The binder covers a largely helical surface of a DUF3572 family protein from Martelella. Nonpolar side chains and a few charged ones line one part of this surface, and a loop with an exposed backbone borders it. The binder is an antibody Fv.

Target: MQHFQKETEKTAPDEDLAIAILVWLSNEPDMLNRFCALSGVEAGQLRALTEDPGFERAMIGFIAGHEPTLMAFCNDNGIAPETISRAWQKLEYGEGSGR

Starting design: VH: QVQLQESGPGLVAPSQSLSITCTVSGFSLTDYVMNWVRQPPGKGLEWLGMITIFDIALYNSALKSRLSISKDNSKSQVFLKMNSLHTDDTARYYCARRDKQNAIYWGQGTTVTVSS VL: DIVLTQSPASLSASVGETVTITCRASGNVDLNLAWYQQKQGKSPQLLVYYISKLADGVPSRFSGSGSGTQYSLKINSLQPDDFGSYYCQHTLYKLTFGGGTKLEIK

Computed backbone of the complex, before any changes:
Amino acid sequence: MQHFQKETEKTAPDEDLAIAILVWLSNEPDMLNRFCALSGVEAGQLRALTEDPGFERAMIGFIAGHEPTLMAFCNDNGIAPETISRAWQKLEYGEGSGR
Amino acid sequence: QVQLQESGPGLVAPSQSLSITCTVSGFSLTDYVMNWVRQPPGKGLEWLGMITIFDIALYNSALKSRLSISKDNSKSQVFLKMNSLHTDDTARYYCARRDKQNAIYWGQGTTVTVSS
Amino acid sequence: DIVLTQSPASLSASVGETVTITCRASGNVDLNLAWYQQKQGKSPQLLVYYISKLADGVPSRFSGSGSGTQYSLKINSLQPDDFGSYYCQHTLYKLTFGGGTKLEIK
């Protein structure tokens, strides 16, 4: 018996947010260094990361996982912190888990 | 002193390609995202795309098939190329630096006329 | 994508008057709504960022306000140097501009 075959779909808002974080890191050398240290991704590999299925999770998770980083990003970009929390909750608990 | 100076061809025929160079001074292209924006005569502003410090170019989706953005950090230059020009591509073309708090620092712009 | 709709498209006013220009957003822009002034033949210059914060060197007779989807730029005591075009702007990474408002001095 088959009800749905539709897999989890990425939404444009989560991809746009991940790109905004990448753009923010361009002006934040200390944060870029911290991202690279935590993720194991070198700065020269960031182009390849943008094409990786895990790109949104890597960017949004970096921001959401550390409150001072979250507040710095949100203040610098005029973004409400709950916009990040909502996107992160979706990536952790919703879209890919089948609920 | 921060300066952005666009240099382009002035007049270009339809179906040809447009190349514009933005030469910057007072800062390093290794530290800032750079944007391209155009303004047709008497009309509003249209974002064309950007290039990050990671050499990742992002484009206006409606124009992506005709656009190429690149840069040379050692020469302090950002490049815009647009193929298959139409008369509708007549505009003033700006390079612009993305600053903190999403502020935009604009160059003076260069006018390109697409005409036979 | 966010669409910004400005009104009016053009406006005439006298020196000393107060004018208000509006910008409607098609969706949530959080705090990231800015205003730019463009004088004839010049590049745009930042007036207001984060809805209501004045850029350095901008006179206090300029003020921005708004919430939700409705935003305004107010210019008190209009000066001769204030004529030109005004644009609202939003960005997450793409730059999105309103259609502009041309302010002419009577």
């Amino acid at each position: 018996m088959q009800h749905f075959q539709k897999e989890t779909e990425k939404t444009a808002p989560d991809e746009d947010l991940a790109i905004a974080i990448l753009v923010w890191l361009s002006n934040e050398p200390d944060m870029l260094n911290r991202f690279c240290a935590l993720s194991g991704v070198e700065a020269g590999q960031l182009r390849a990361l943008t094409e990786d299925p895990g790109f949104e999770r890597a960017m949004i998770g970096f921001i959401a996982g550390h409150e001072p980083t979250l507040m710095a990003f949100c203040n610098d970009n005029g973004i409400a912190p709950e916009t990040i929390s909502r996107a992160w909750q979706k990536l952790e608990y919703g879209e890919g888990s089948g609920r | 002193q921060v300066q952005l100076q666009e240099s382009g061809p002035g007049l270009v025929a339809p179906s040809q390609s447009l190349s514009i160079t933005c030469t910057v001074s007072g800062f390093s292209l290794t530290d800032y995202v750079m944007n391209w924006v155009r303004q047709p005569p008497g009309k509003g502003l249209e974002w064309l795309g950007m290039i990050t410090i990671f050499d990742i170019a992002l484009y206006n989706s409606a124009l992506k098939s005709r656009l190429s953005i690149s840069k040379d950090n050692s020469k302090s230059q950002v490049f815009l190329k647009m193929n298959s020009l139409h008369t509708d591509d007549t505009a003033r073309y700006y390079c612009a630096r993305r600053d903190k708090q999403n502020a935009i620092y604009w160059g003076q712009g260069t006018t390109v006329t697409v005409s036979s | 994508d966010i669409v910004l709709t400005q009104s009016p498209a053009s406006l005439s006013a006298s020196v000393g008057e107060t004018v208000t220009i509006t910008c409607r957003a098609s969706g949530n822009v959080d705090l990231n709504l800015a205003w730019y002034q463009q004088k004839q033949g010049k590049s745009p210059q930042l007036l207001v960022y984060y809805i209501s914060k004045l850029a350095d060197g901008v006179p206090s007779r300029f003020s921005g306000s708004g919430s939700g989807t409705q935003y305004s730029l107010k210019i008190n005591s209009l000066q001769p140097d204030d004529f030109g075009s005004y644009y609202c702007q939003h960005t997450l990474y793409k730059l999105t501009f309103g259609g502009g408002t041309k302010l002419e001095i009577k």

Binder residues are marked HC (heavy chain) or LC (light chain) and numbered sequentially along each chain, while unmarked residues belong to the target. All structures and binding outcomes here are computed predictions, with no affinity measurements behind them.

At the start, HC CDR-H2 lies against Leu22, Ser26, Leu32, Leu46 and Arg47. The LC loops cover the helix face from Asp16 to Ala20 and the stretch from Asn75 to Ala80.

## Step 1: HC 99

With HC p.Asp99His, predicted affinity stays about where it was. HC Asp99, in CDR-H3, only grazes Asn27, and histidine finds no lasting partner. Nearby, HC Lys100 trades a salt bridge with Glu28 for one with Asp76. The position appears peripheral, and the starting design is kept.

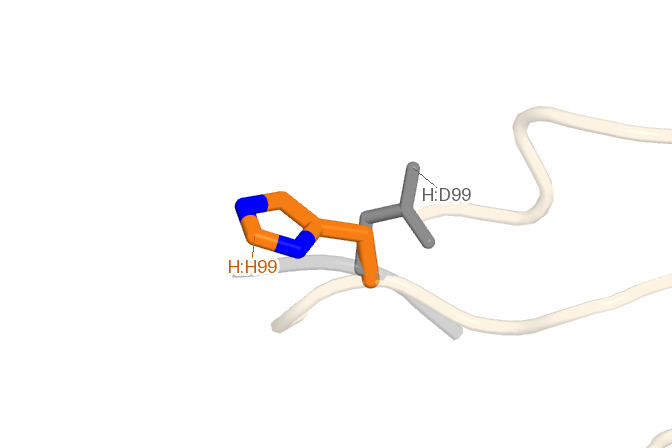
HC p.Asp99His, with the old side chain gray and the new one orange; target residues, blue in the close-ups, are too distant to appear here. In every panel, a dashed line is a polar contact in that particular model; the text counts only contacts that most of the models share.

## Step 2: HC 31 and LC 92

The variant with HC p.Asp31Phe and LC p.Leu92Gly looks, in prediction, like a far worse binder than the best design so far. It yields no reliable model of the complex. HC Asp31 only skims Ser26 and Asn27, whereas LC Leu92, in CDR-L3, nestles among Asp16, Leu17, Ala20 and Ile79. Removing that side chain is the likelier cause, although the swaps are not separated.

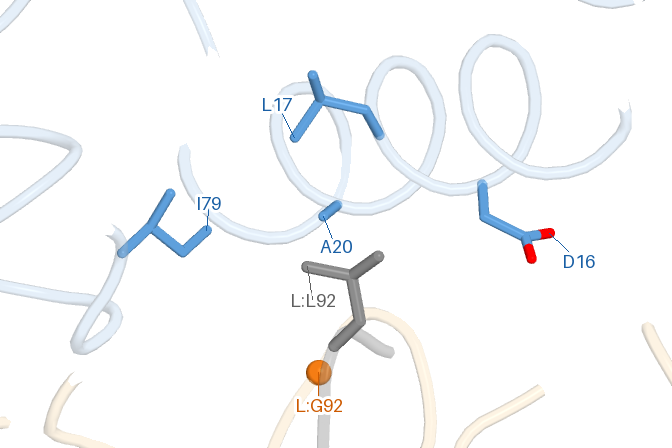
LC p.Leu92Gly laid onto the earlier design's pose, with Asp16, Leu17, Ala20 and Ile79.

## Step 3: LC 30 and 92

Grafting LC p.Asp30Thr and LC p.Leu92Phe onto the best design so far loosens its predicted grip. LC Asp30, in CDR-L1, lies against Ile79 and hydrogen-bonds to the Ala80 backbone; threonine bonds to the Gly78 backbone instead. LC Phe92 keeps leucine's partners, but the binder shifts on the target. The ring may be too bulky, or the lost loop contacts may matter.

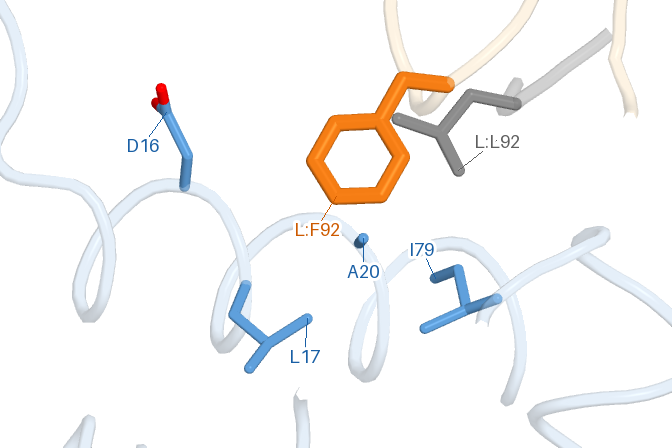
LC p.Leu92Phe with Asp16, Leu17, Ala20 and Ile79.

## Step 4: HC 53 and LC 30

When HC p.Ile53Leu and LC p.Asp30Leu are introduced, predicted binding declines sharply. The complex cannot be modelled with confidence. HC Ile53 rests on Ser26, and leucine is a modest change there. At LC 30, however, a leucine side chain cannot hydrogen-bond to Ala80 as aspartate does, which may be the greater loss.

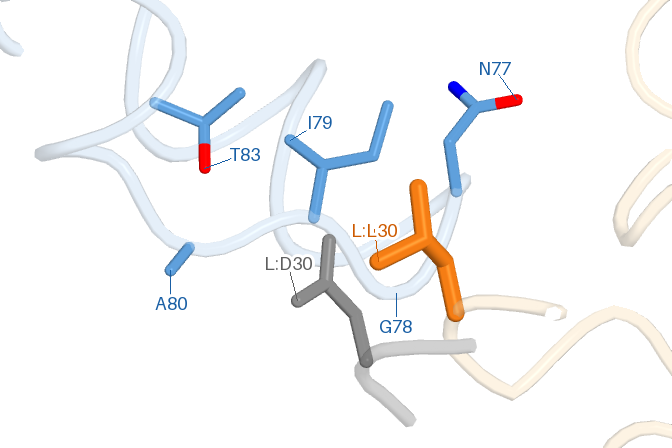
LC p.Asp30Leu beside Asn77, Gly78, Ile79, Ala80 and Thr83.

## Step 5: LC 50 and 93

With LC p.Tyr50Leu and LC p.Tyr93Arg, predicted affinity falls steeply. No trustworthy binding arrangement emerges. LC Tyr50, in CDR-L2, hydrogen-bonds to the backbone of Asn75 and Asp76 and covers Asn77 and Gly78. LC Tyr93 bonds to Asp16 and leans on Ile19. Each tyrosine combines a flat ring with a hydroxyl, which neither replacement offers, so either loss could be responsible.

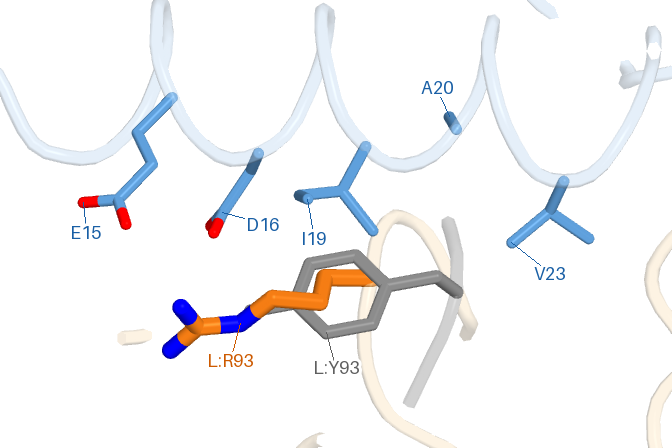
LC p.Tyr93Arg with Glu15, Asp16, Ile19, Ala20 and Val23.

## Step 6: HC 52 and 54

The variant with HC p.Thr52His and HC p.Phe54Met is predicted to be a worse binder. HC His52 meets Val23, which threonine only brushes. HC Phe54 lies among Leu22, Leu25, Leu32 and Leu46; methionine keeps only Leu46 of these, while adding Ser26 and a backbone hydrogen bond to Arg47. HC Asp55 loses its own bond to Arg47. This rearrangement of CDR-H2 may be costly, but neither swap can be singled out.

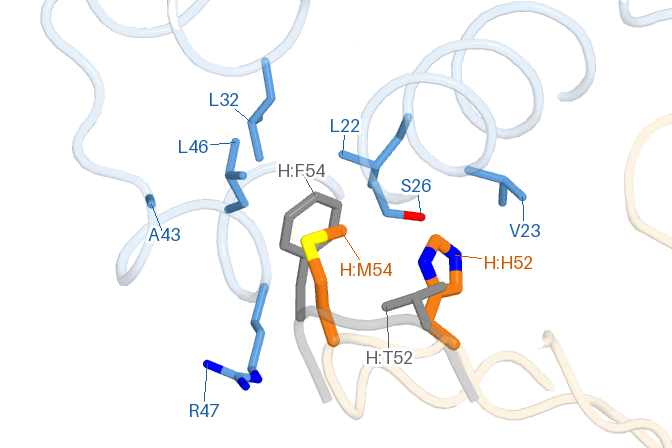
HC p.Thr52His and HC p.Phe54Met, with Leu22, Val23, Ser26, Leu32, Leu46 and Arg47.

## Step 7: HC 98 and LC 32

Grafting in HC p.Arg98Tyr and LC p.Asn32Lys weakens the modelled grip. HC Arg98 lies against Val23, while tyrosine makes no lasting contact. LC Asn32 hydrogen-bonds to the Asn77 backbone, whereas lysine merely rests along Asn77 and Gly78. A short amide may suit this backbone better than a long, flexible amine.

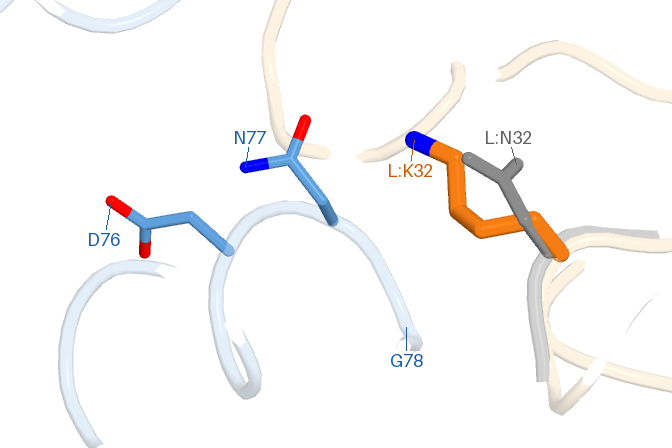
LC p.Asn32Lys with Asp76, Asn77 and Gly78.

## Step 8: HC 53 and LC 30

When HC p.Ile53Pro and LC p.Asp30Glu are introduced, predicted binding improves greatly. LC Glu30 keeps aspartate's contacts with Ile79 and Ala80 and, being one methylene longer, also hydrogen-bonds to Thr83. HC Pro53 rests on Ser26 as isoleucine does, and may stiffen CDR-H2. Elsewhere, HC Lys100 switches from Glu28 to Asp76. Either swap may contribute, and both are carried forward.

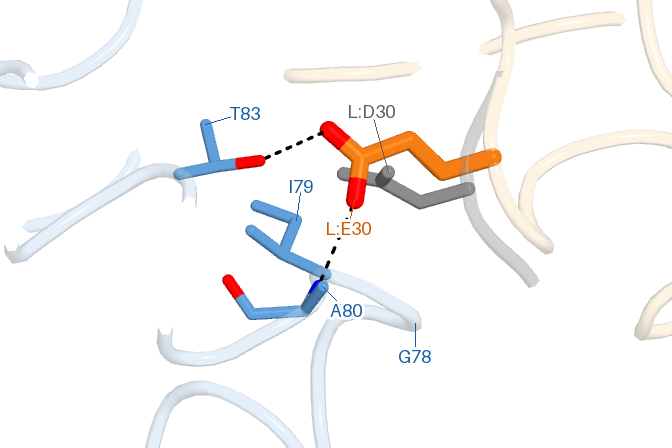
LC p.Asp30Glu with Gly78, Ile79, Ala80 and Thr83.

## Step 9: HC 33 and LC 92

With HC p.Val33Ile and LC p.Leu92Glu, computed affinity drops far below that of the best design so far. HC Ile33 settles against Val23, which valine only grazes. LC Glu92 gives up leucine's contacts with Leu17, Ala20 and Ile79 and places a negative charge beside Asp16. Repulsion and lost nonpolar contact probably outweigh any gain.

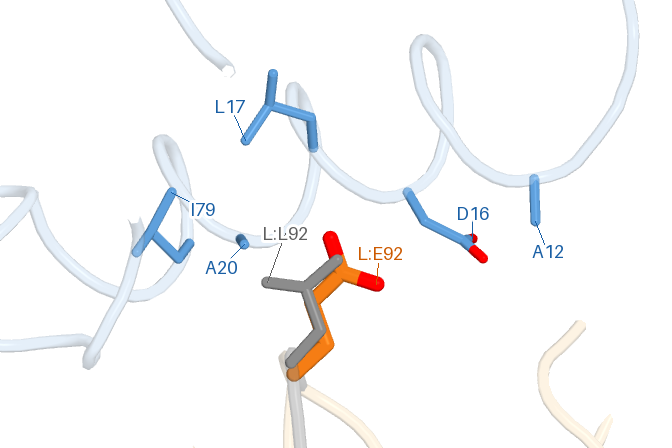
LC p.Leu92Glu with Ala12, Asp16, Leu17, Ala20 and Ile79.

## Step 10: HC 58

The HC p.Leu58Phe variant looks like a better binder in prediction. Leucine at this CDR-H2 position scarcely reaches Ile19, while the larger ring lies against both Ile19 and Leu22. Covering more of this nonpolar helix face plausibly explains the gain, even though HC Met50 loses touch with Val23. The swap is carried forward.

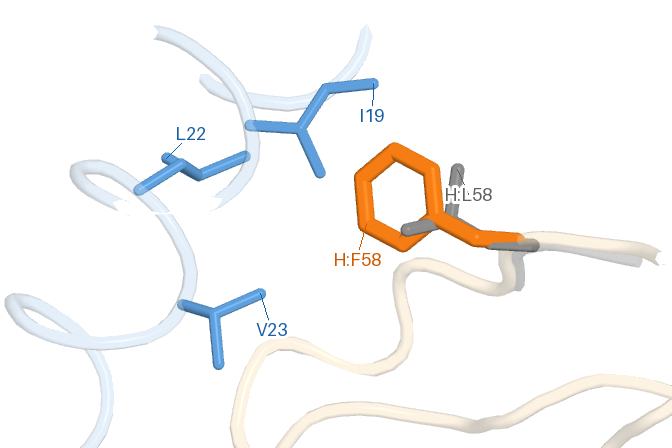
HC p.Leu58Phe with Ile19, Leu22 and Val23.

## Step 11: HC 58 and LC 93

Grafting HC p.Phe58Leu and LC p.Tyr93Ser onto the best design so far loosens its predicted hold. HC Leu58 touches Ile19 but not Leu22, and LC Ser93 keeps Ile19 but loses Asp16. Both swaps remove a ring from the same helix face. The reversal at HC 58 agrees with step 10, leaving serine's share uncertain.

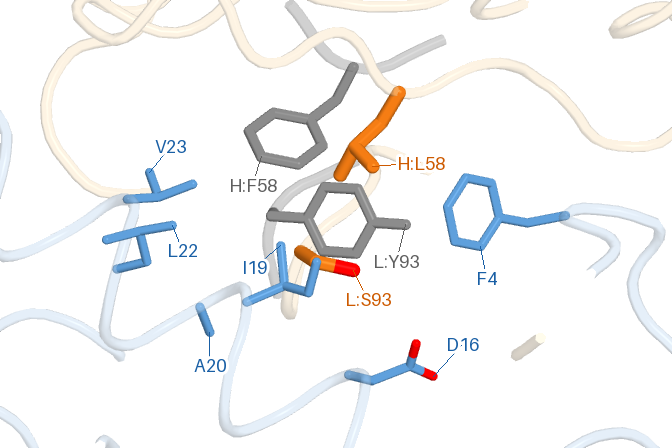
HC p.Phe58Leu and LC p.Tyr93Ser, with Asp16, Ile19, Ala20, Leu22 and Val23.

## Step 12: HC 54 and 100

When HC p.Phe54Tyr and HC p.Lys100Asn are introduced, predicted binding holds roughly steady. HC Tyr54 keeps Ser26 and Leu32 but loses Leu22, Leu25 and Leu46. Neither lysine nor asparagine at HC 100 has a stable partner in these models. Phenylalanine's wider contacts thus seem dispensable, but the swaps are not kept.

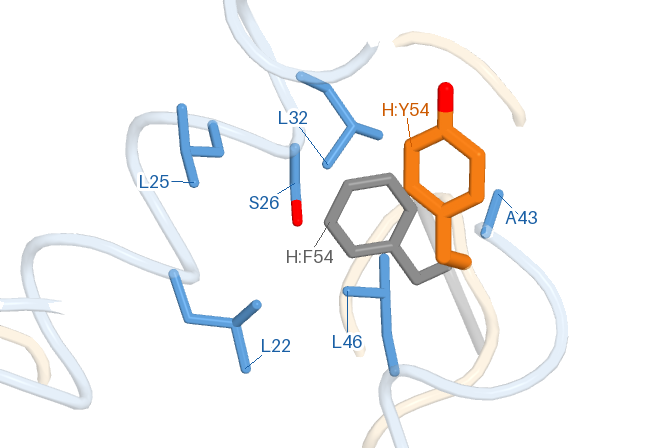
HC p.Phe54Tyr with Leu22, Leu25, Ser26, Leu32 and Leu46.

## Step 13: HC 54 and 57

With HC p.Phe54Ile and HC p.Ala57Pro, predicted affinity rises. HC Ile54, like tyrosine, retains only Ser26 and Leu32. HC Pro57 just brushes Arg47, where alanine has no stable contact, and HC Met50 regains Val23. These contacts do not readily explain the gain, though proline may help hold CDR-H2 in shape. Both swaps are carried forward.

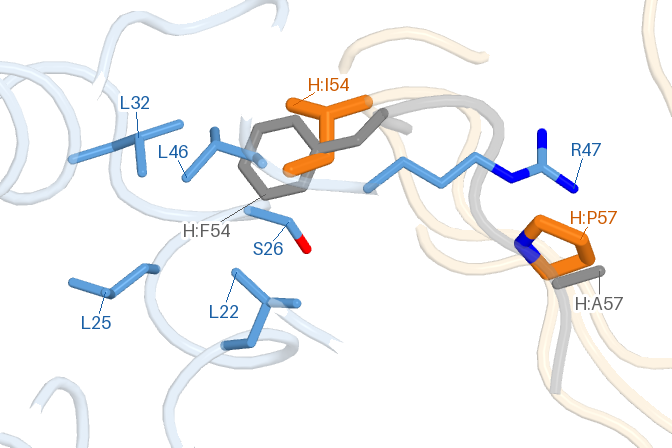
HC p.Phe54Ile and HC p.Ala57Pro, with Leu22, Ser26, Leu32, Leu46 and Arg47.

## Step 14: HC 53 and 57

The variant with HC p.Pro53His and HC p.Pro57Asp is predicted to bind less well than the best design so far. Where the prolines only rest on Ser26 and brush Arg47, HC His53 hydrogen-bonds to Ser26 and Asn27, and HC Asp57 forms a salt bridge with Arg47. The added contacts do not account for the decline. Perhaps they fail to repay the cost of shedding water and ordering a more flexible loop.

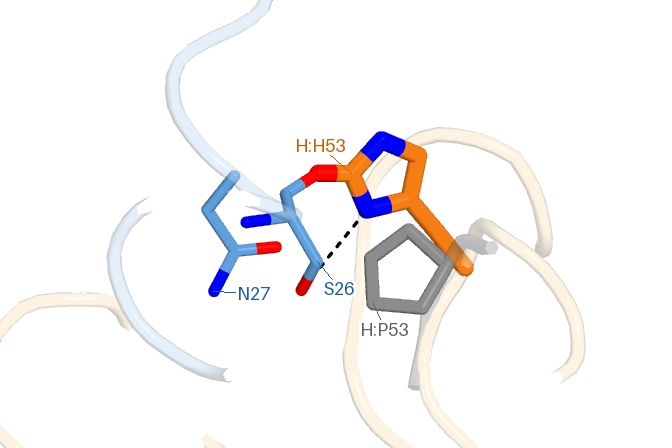
HC p.Pro53His with Ser26 and Asn27.

## Step 15: LC 30 and 32

Grafting in LC p.Glu30Asp and LC p.Asn32Lys weakens the predicted grip. The shorter LC Asp30 still touches Ile79 but loses glutamate's hydrogen bonds to Ala80 and Thr83. LC Lys32 keeps asparagine's bond to the Asn77 backbone but loses the one to Gly78. Both swaps thin the hydrogen bonding along this loop, which probably explains the decline.

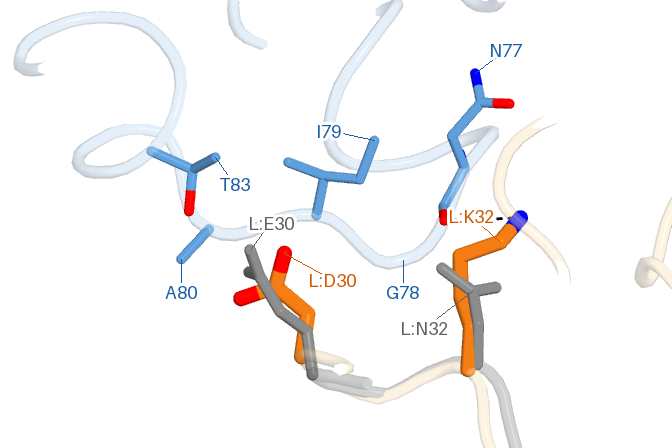
LC p.Glu30Asp and LC p.Asn32Lys, with Asn77, Gly78, Ile79, Ala80 and Thr83.

## The resulting design

The best design overall comes from step 13 and carries HC p.Ile53Pro, HC p.Phe54Ile, HC p.Ala57Pro, HC p.Leu58Phe and LC p.Asp30Glu. It is predicted to bind far better than the starting design, and its interface is modelled with confidence.

Final design: VH: QVQLQESGPGLVAPSQSLSITCTVSGFSLTDYVMNWVRQPPGKGLEWLGMITPIDIPFYNSALKSRLSISKDNSKSQVFLKMNSLHTDDTARYYCARRDKQNAIYWGQGTTVTVSS VL: DIVLTQSPASLSASVGETVTITCRASGNVELNLAWYQQKQGKSPQLLVYYISKLADGVPSRFSGSGSGTQYSLKINSLQPDDFGSYYCQHTLYKLTFGGGTKLEIK

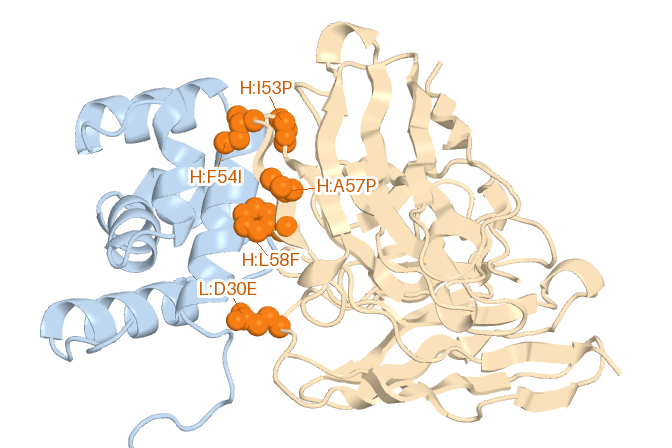
The whole final complex, with the target pale blue, the binder pale orange and side chains that differ from the start as orange spheres.

## What this target wants

On the helix face, the predictions favor nonpolar cover: leucine at LC 92 between Leu17, Ala20 and Ile79, tyrosine at LC 93 over Asp16 and Ile19, and phenylalanine at HC 58 near Ile19. Only the last preference rests on an isolated swap.

Along the stretch from Asp76 to Thr83, they favor hydrogen-bonding side chains of suitable length: glutamate at LC 30, asparagine at LC 32 and tyrosine at LC 50. In CDR-H2, they favor prolines at HC 53 and 57, with isoleucine at HC 54 against Ser26 and Leu32. HC 99 and 100 appear tolerant.

The predictions argue against glycine, a bulky ring or a negative charge at LC 92, shorter or nonpolar side chains at LC 30, lysine at LC 32, and trading the CDR-H2 prolines for extra polar contacts.